# Editing a nanobody against ChaB

The target was the cation transport regulator ChaB from Oscillatoriaceae.

Target sequence: MAVKLEDLSPEVREQLTDGSEQYFLAAFNSAYENGMDEESAMNVAWNSLGVNFEKGQDGKWHKKPEEPGIHYKAVTSGGN

Starting nanobody, numbered sequentially along the chain: QVQLVESGGGLVQAGGSLRLSCAASGSTSSLILMGWYRQAPGKQRDFLAVIFINGNTSYADSVKGRFTISRDNAKNTAYLQMNSLKVEDTAVYYCAAQDILENGKFYWGQGTQVTVSS

This is the structural model for those sequences.
């Protein structure tokens, strides 16, 4: 069964913000479904956040700043 | 679209060493890890090791101390150094990669046979 946000400990849940919880859960569930044990899948989930998110001084994962120098906002909005 | 190509499998004597390579190509910018699994006949596919894009690693307990995963960022290639091989290590070894997009999708290589003889 796929792990849901409510199945995570409060300590884990309170670190996840700005949509990072969706990436965390997807990485965990996919790794677990593909044969990793819970500990390894948890490591995958935490390490997955560094691609698009950074941990702030408040101890929570926030979306990384958009790349500077992009002059076409429509490209940025539609390119995701 | 990520393609994974393994190499380096073969026949090796027990106690010996072997190094597997896995080259990733295609849309690799969203991959969060590369890793290695193995599957012996009649057994479940076993996780062995992963290396994350930041260089962190994680290993299954069964191979800690004997196997080392590494990567060459410039080549998008992961390696599995296997030392002190045992007959029980005989299996098809699969390279894997996980994409953060599309719900954490896994990509798999074709597999390379490793046979350890006593």
């Amino acid at each position: 069964m796929a792990v849901k946000l409510e199945d995570l400990s409060p300590e884990v849940r309170e670190q996840l913000t700005d949509g990072s919880e969706q990436y965390f859960l997807a990485a965990f569930n996919s790794a677990y479904e593909n044969g990793m044990d819970e500990e390894s899948a948890m490591n995958v989930a935490w390490n997955s956040l560094g691609v698009n998110f950074e941990k702030g001084q408040d101890g929570k994962w926030h979306k990384k700043p958009e790349e500077p120098g992009i002059h076409y906002k429509a490209v940025t909005s539609g390119g995701n | 679209q990520v393609q994974l190509v393994e190499s380096g499998g073969g026949l090796v004597q027990a106690g010996g060493s072997l190094r597997l390579s896995c080259a990733a190509s295609g849309s690799t910018s969203s991959l969060i890890l590369m890793g290695w699994y193995r599957q012996a006949p009649g057994k479940q596919r076993d996780f062995l090791a992963v290396i994350f894009i930041n260089g962190n690693t994680s290993y299954a307990d069964s191979v800690k101390g004997r196997f080392t995963i590494s990567r060459d960022n410039a080549k998008n290639t992961a390696y599995l150094q296997m030392n002190s091989l045992k007959v029980e290590d005989t299996a098809v070894y699969y390279c894997a990669a996980q994409d953060i997009l599309e719900n954490g999708k896994f990509y798999w290589g074709q597999g390379t046979q490793v046979t350890v003889s006593s």

All structures and binding effects here were computed, and none were measured.

## CDR3 and the helix around target S30

With F106M introduced into the starting nanobody, predicted affinity fell sharply. In CDR3, F106 had rested against target S30, A31, N34 and M36, whereas methionine reached only N34. New hydrogen bonds from binder S58 and Q98 did not compensate, suggesting that this patch suits a broad, flat ring.

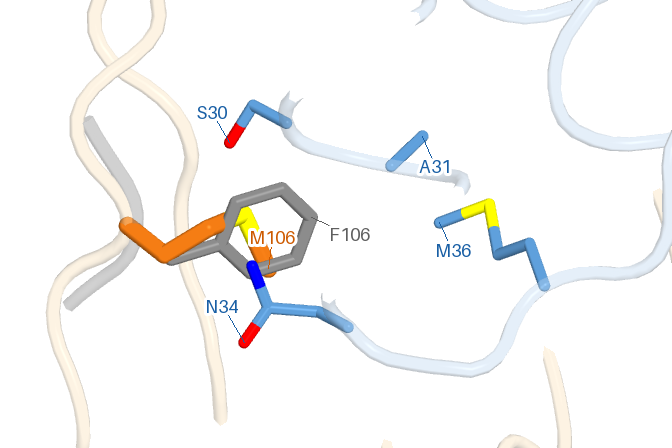
F106M near target S30, A31, N34 and M36, with the old side chain gray, the new one orange and target residues blue. In every panel, a dashed line is a polar contact in that particular model; only those that persist from model to model count as bonds in the text.

Q98M, also in CDR3, was predicted to be favorable for binding. Glutamine had hydrogen-bonded to the backbone of target A27. Methionine instead lay across target A27, S30, A31 and V44, and binder I100 gained contact with A27. Covering these small, mostly nonpolar side chains was apparently worth more than the hydrogen bond. This candidate became the parent sequence, the base for further edits.

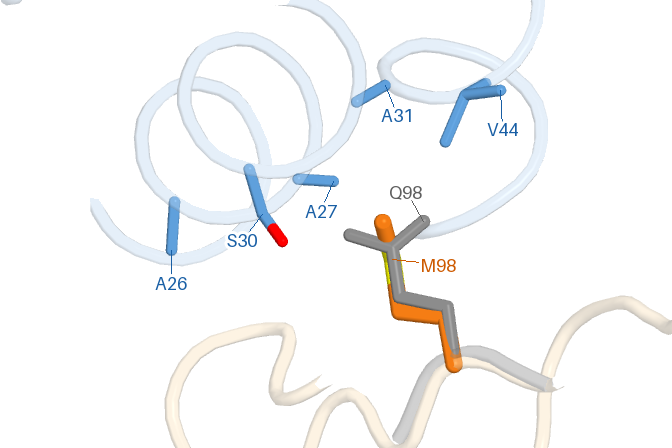
Q98M with target A27, S30, A31 and V44.

The predicted effect of M98Y, judged against the parent sequence, was a large reduction in binding. Tyrosine touched target A27 and S30 but lost A31 and V44, while binder I100 came away from target Y23 and A27. A rigid ring probably could not follow the surface as methionine had.

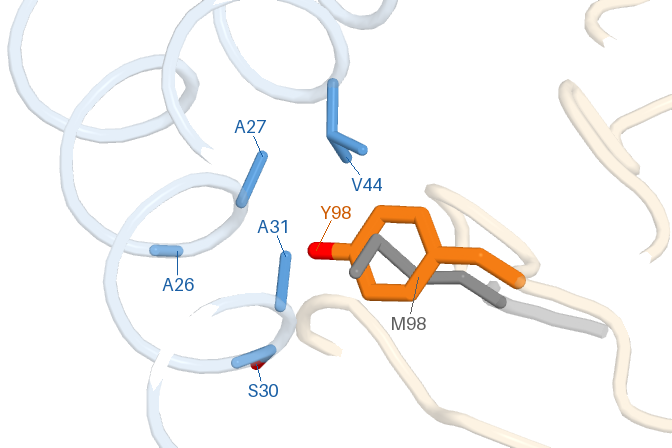
M98Y with target A27, S30, A31 and V44.

## CDR1, CDR3 and the surface around target V44

L33V in CDR1 came out as affinity-reducing in the prediction. Leucine had leaned on target V44, but valine made no lasting contact, and binder F106 also lost target M36. The shorter side chain seems to have been unable to span the gap.

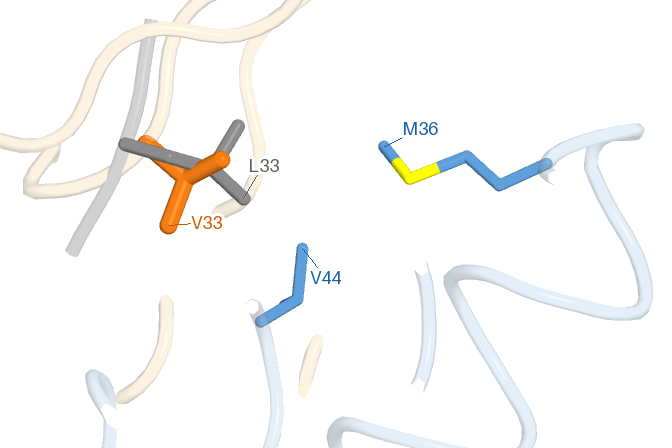
L33V with target M36 and V44.

With M98L in place, modelled affinity dropped. Leucine only grazed target A27, S30 and V44 and missed A31, all of which methionine had covered. Both are hydrophobic, so the difference probably lay in methionine's longer, unbranched shape. M98 stayed.

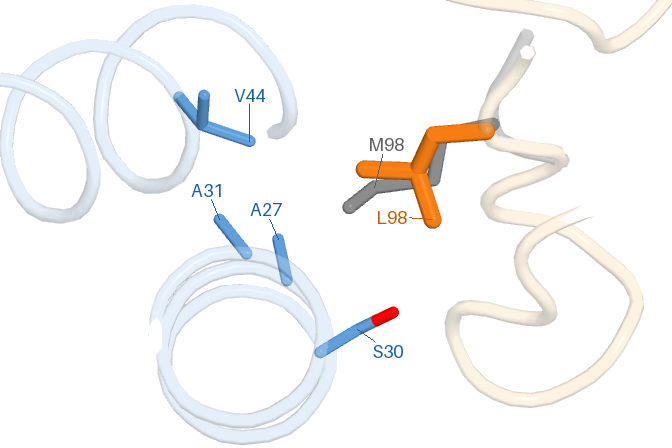
M98L with target A27, S30, A31 and V44.

Together, I32E in CDR1 and G104Q in CDR3 were predicted to be strongly unfavorable for binding. Glutamate gave up isoleucine's contact with target S48. Glutamine merely brushed target A26 and S30, without the backbone hydrogen bond that glycine had made to S30. Binder M98 and I100 lost contacts too, and either edit could have been responsible.

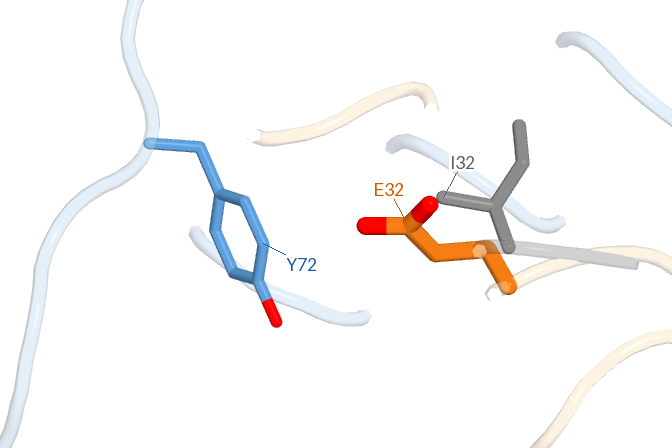
I32E with target Y72, the old binder laid onto the new pose.

## CDR2 and neighboring loops along the helix from target S40 to V51

The computed effect of N56H in CDR2 combined with M98F was a steep loss of binding. In the parent sequence, N56 had lightly touched target N47, while M98 covered A27, S30, A31 and V44. This candidate could not be placed reliably on the target, so its contacts offered no explanation. Trouble with a ring at 98 would fit the tyrosine result, but the histidine was never tested alone.

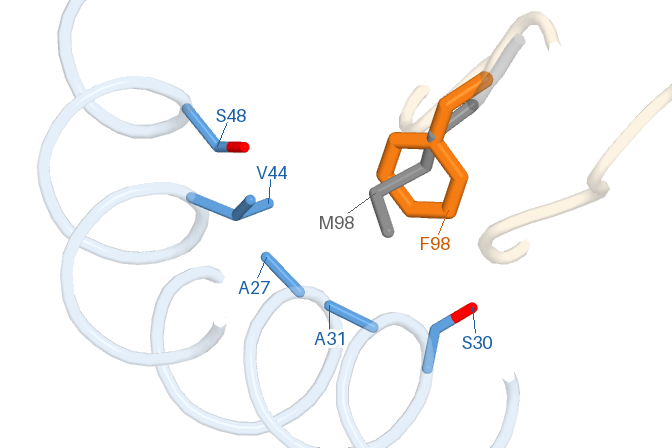
M98F with target A27, S30, A31, V44 and S48.

The pair I32V and S58N was predicted to enhance affinity. Valine kept isoleucine's contact with target S48. In CDR2, serine had hydrogen-bonded to target N43, and asparagine kept that bond while also bonding to and resting against S40. An amide can both donate and accept hydrogen bonds, which plausibly suits these polar neighbors, although neither edit was isolated. Binder M98 lost target S30 and A31, but both edits entered the parent sequence.

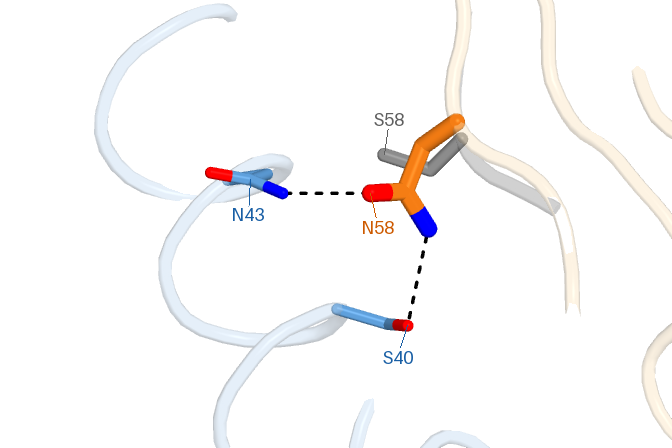
S58N with target S40 and N43.

With V32L introduced, predicted affinity held about steady. Leucine sat against target S48 as valine had. Binder M98 regained target S30 and A31, while binder N54 lost a hydrogen bond to target N47. The position appeared to tolerate either aliphatic side chain, and V32 was kept.

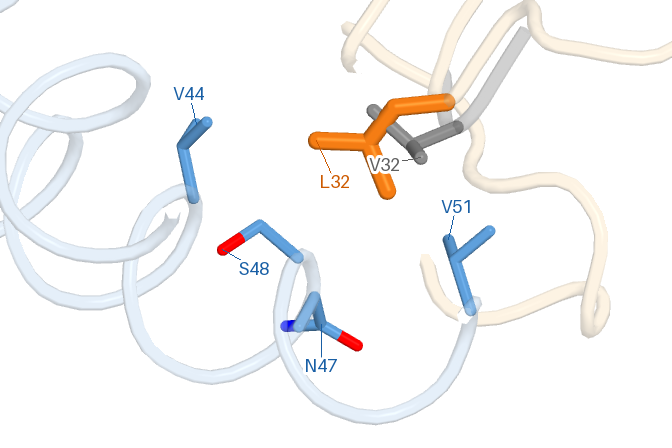
V32L with target V44, N47, S48 and V51.

## The CDR3 loop and flanking CDR1 and CDR2 positions

F106K was highly unfavorable for modelled binding. Phenylalanine had covered target S30, A31 and N34, whereas the lysine candidate found no dependable binding position. Putting a flexible, charged side chain on this uncharged patch probably sacrificed packing and added a cost for shedding water.

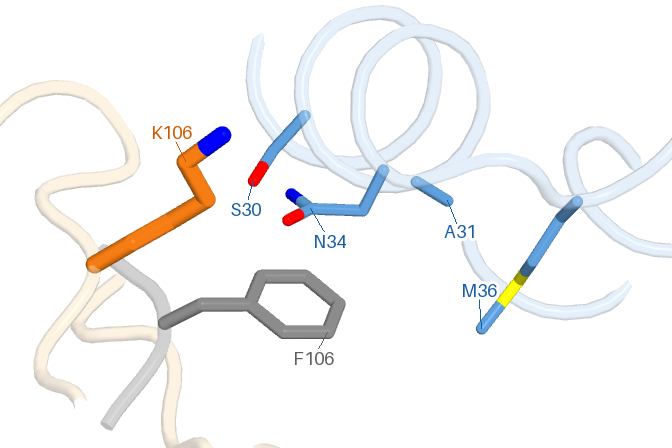
F106K with target S30, A31, N34 and M36.

The predicted effect of V32L with N56L, relative to the parent sequence, was weaker binding. L32 preserved the contact with target S48, but L56 only skimmed target N47, to which asparagine had hydrogen-bonded. Since V32L alone had been neutral, the loss pointed to N56L, whose side chain cannot form that bond.

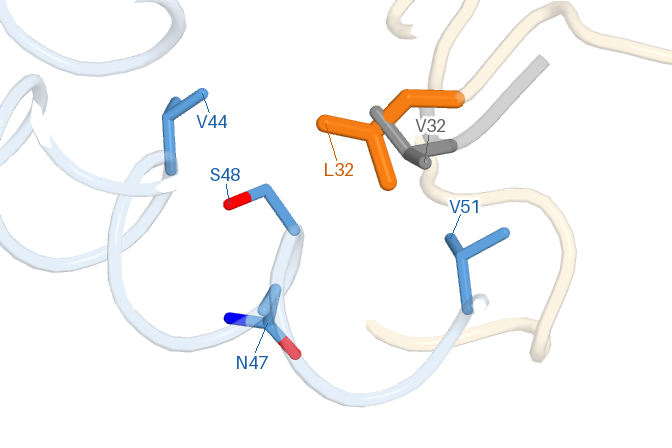
V32L with target V44, N47, S48 and V51.

I100P in CDR3 registered as affinity-reducing in the model. Isoleucine had contacted target Y23, A27, S48 and V51, and proline retained all but A27. Binder L101 picked up target V51, but binder N58 lost its hydrogen bond to target S40. Proline's shorter reach or its constraint on the loop backbone may have been the cause.

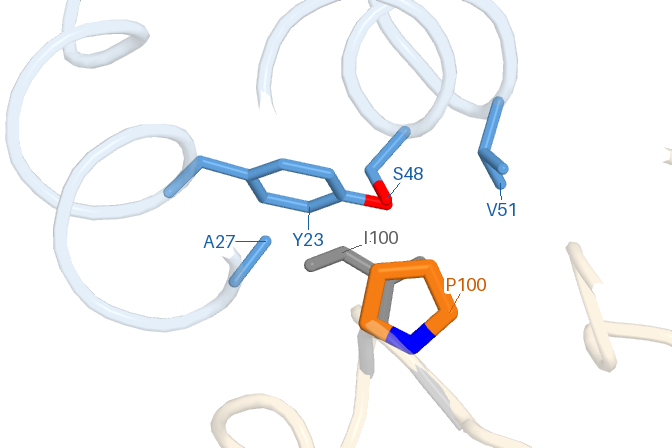
I100P with target Y23, A27, S48 and V51.

With G104H introduced, computed affinity declined. Histidine kept glycine's backbone hydrogen bond to target S30 and added contacts with Y23, A26 and A27. However, binder M98 and I100 both lost A27, and binder L101 lost Y23. The new ring seems to have displaced useful packing by its neighbors.

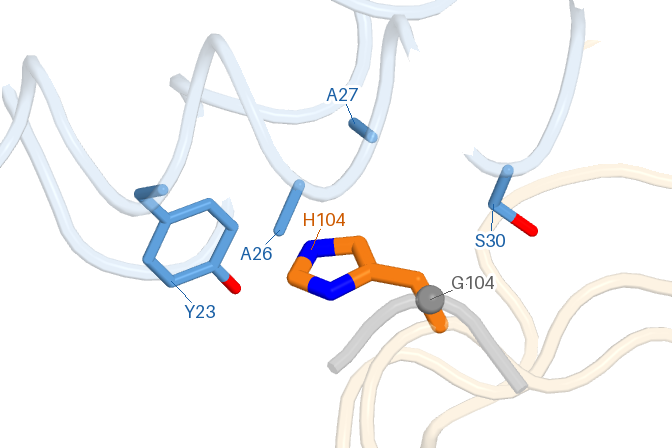
G104H with target Y23, A26, A27 and S30.

I53N in CDR2 was predicted to be roughly neutral for binding. Neither isoleucine nor asparagine touched the target consistently, which probably explains why the switch in polarity mattered so little. The parent sequence kept I53.

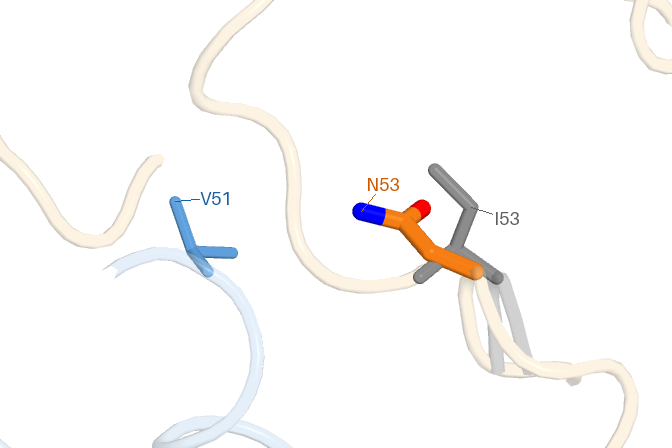
I53N with target V51.

## The surface from target Y23 through M36 to V44

The modelled effect of L33Y was a large drop in binding relative to the parent sequence. Tyrosine kept leucine's contact with target V44 and also reached M36. Elsewhere, binder Y37 lost its packing against target N34, binder M98 lost V44, and binder F106 lost A31. Fitting a polar hydroxyl into this nonpolar spot may have unsettled the surrounding residues.

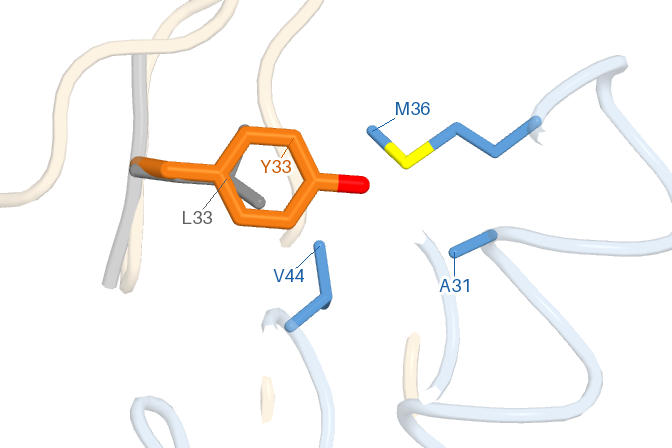
L33Y with target A31, M36 and V44.

G104Y together with F106Q was predicted to reduce affinity. Tyrosine kept the backbone bond to target S30 and added contacts with Y23, A26 and A27, much as histidine had. Glutamine held target N34 but gave up phenylalanine's contacts with S30 and A31. Framework residue Y37 of the binder also lost its hydrogen bond and packing with target N34. Both edits resembled earlier setbacks, so the loss could not be assigned to one.

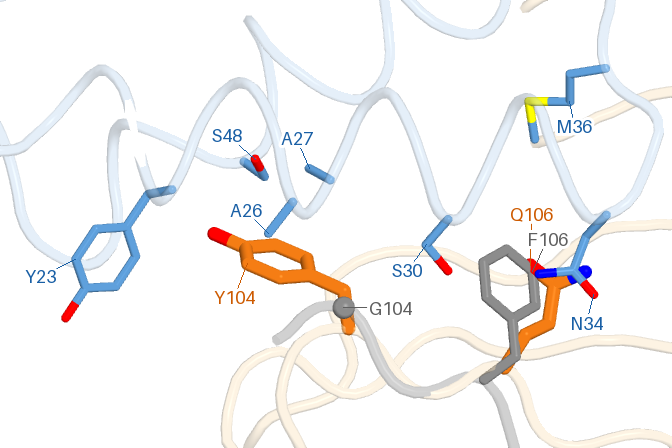
G104Y and F106Q with target Y23, A26, A27, S30, N34 and M36.

With L33F introduced, predicted affinity rose. Phenylalanine added target M36 to leucine's contact with V44, and binder M98 regained target S30 and A31, although binder W108 lost target N34. Tyrosine had reached the same target residues and fared far worse, which suggests that the ring suited this site and the hydroxyl did not. L33F was carried forward.

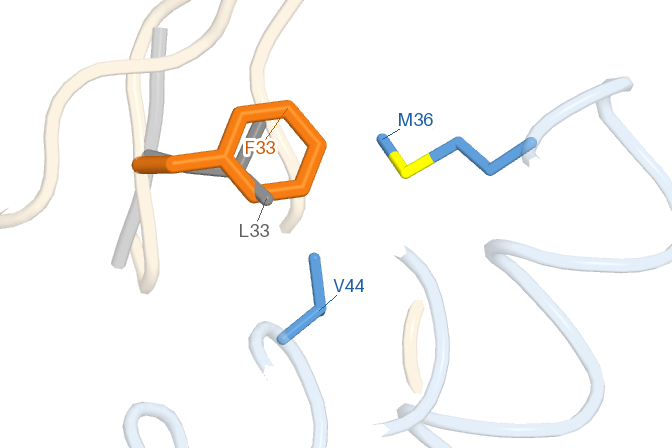
L33F with target M36 and V44.

## What ChaB wants from a binder

The best design combined I32V, L33F, S58N and Q98M. It was predicted to bind far better than the starting nanobody, with a confidently modelled interface.

Final sequence: QVQLVESGGGLVQAGGSLRLSCAASGSTSSLVFMGWYRQAPGKQRDFLAVIFINGNTNYADSVKGRFTISRDNAKNTAYLQMNSLKVEDTAVYYCAAMDILENGKFYWGQGTQVTVSS

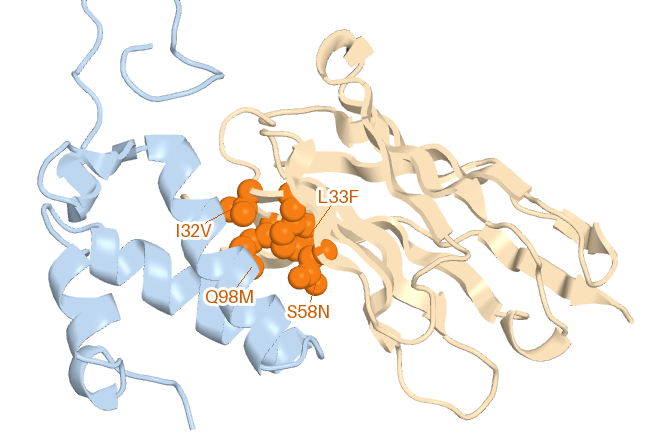
The final complex, with the target pale blue, the binder pale orange and side chains that differ from the start as orange spheres.

The predictions favored a hydrophobic center with closely fitted shapes. That meant flexible methionine at binder position 98, across target A27, S30, A31 and V44, with phenylalanine at 33 against M36 and V44 and another at 106 over S30, A31 and N34. Beside them, binder I100 linked target Y23 and A27 with S48 and V51. Binder position 32 accepted valine or leucine against target S48, and position 53 seemed to matter little.

Around that center, the models favored polar partners for polar target residues: asparagine at binder 58 for S40 and N43, and asparagine rather than leucine at 56 near N47. Binder Y37 and G104 kept their hydrogen bonds to target N34 and S30, while binder F47 and F52, never edited, rested on target M36 and on V44 and N47, respectively.

The predictions argued against leucine or a ring at binder position 98, valine or tyrosine at 33, proline at 100, added bulk at 104 and giving up the ring at 106. An extra contact was a poor guide to predicted affinity when it came at the expense of neighboring packing.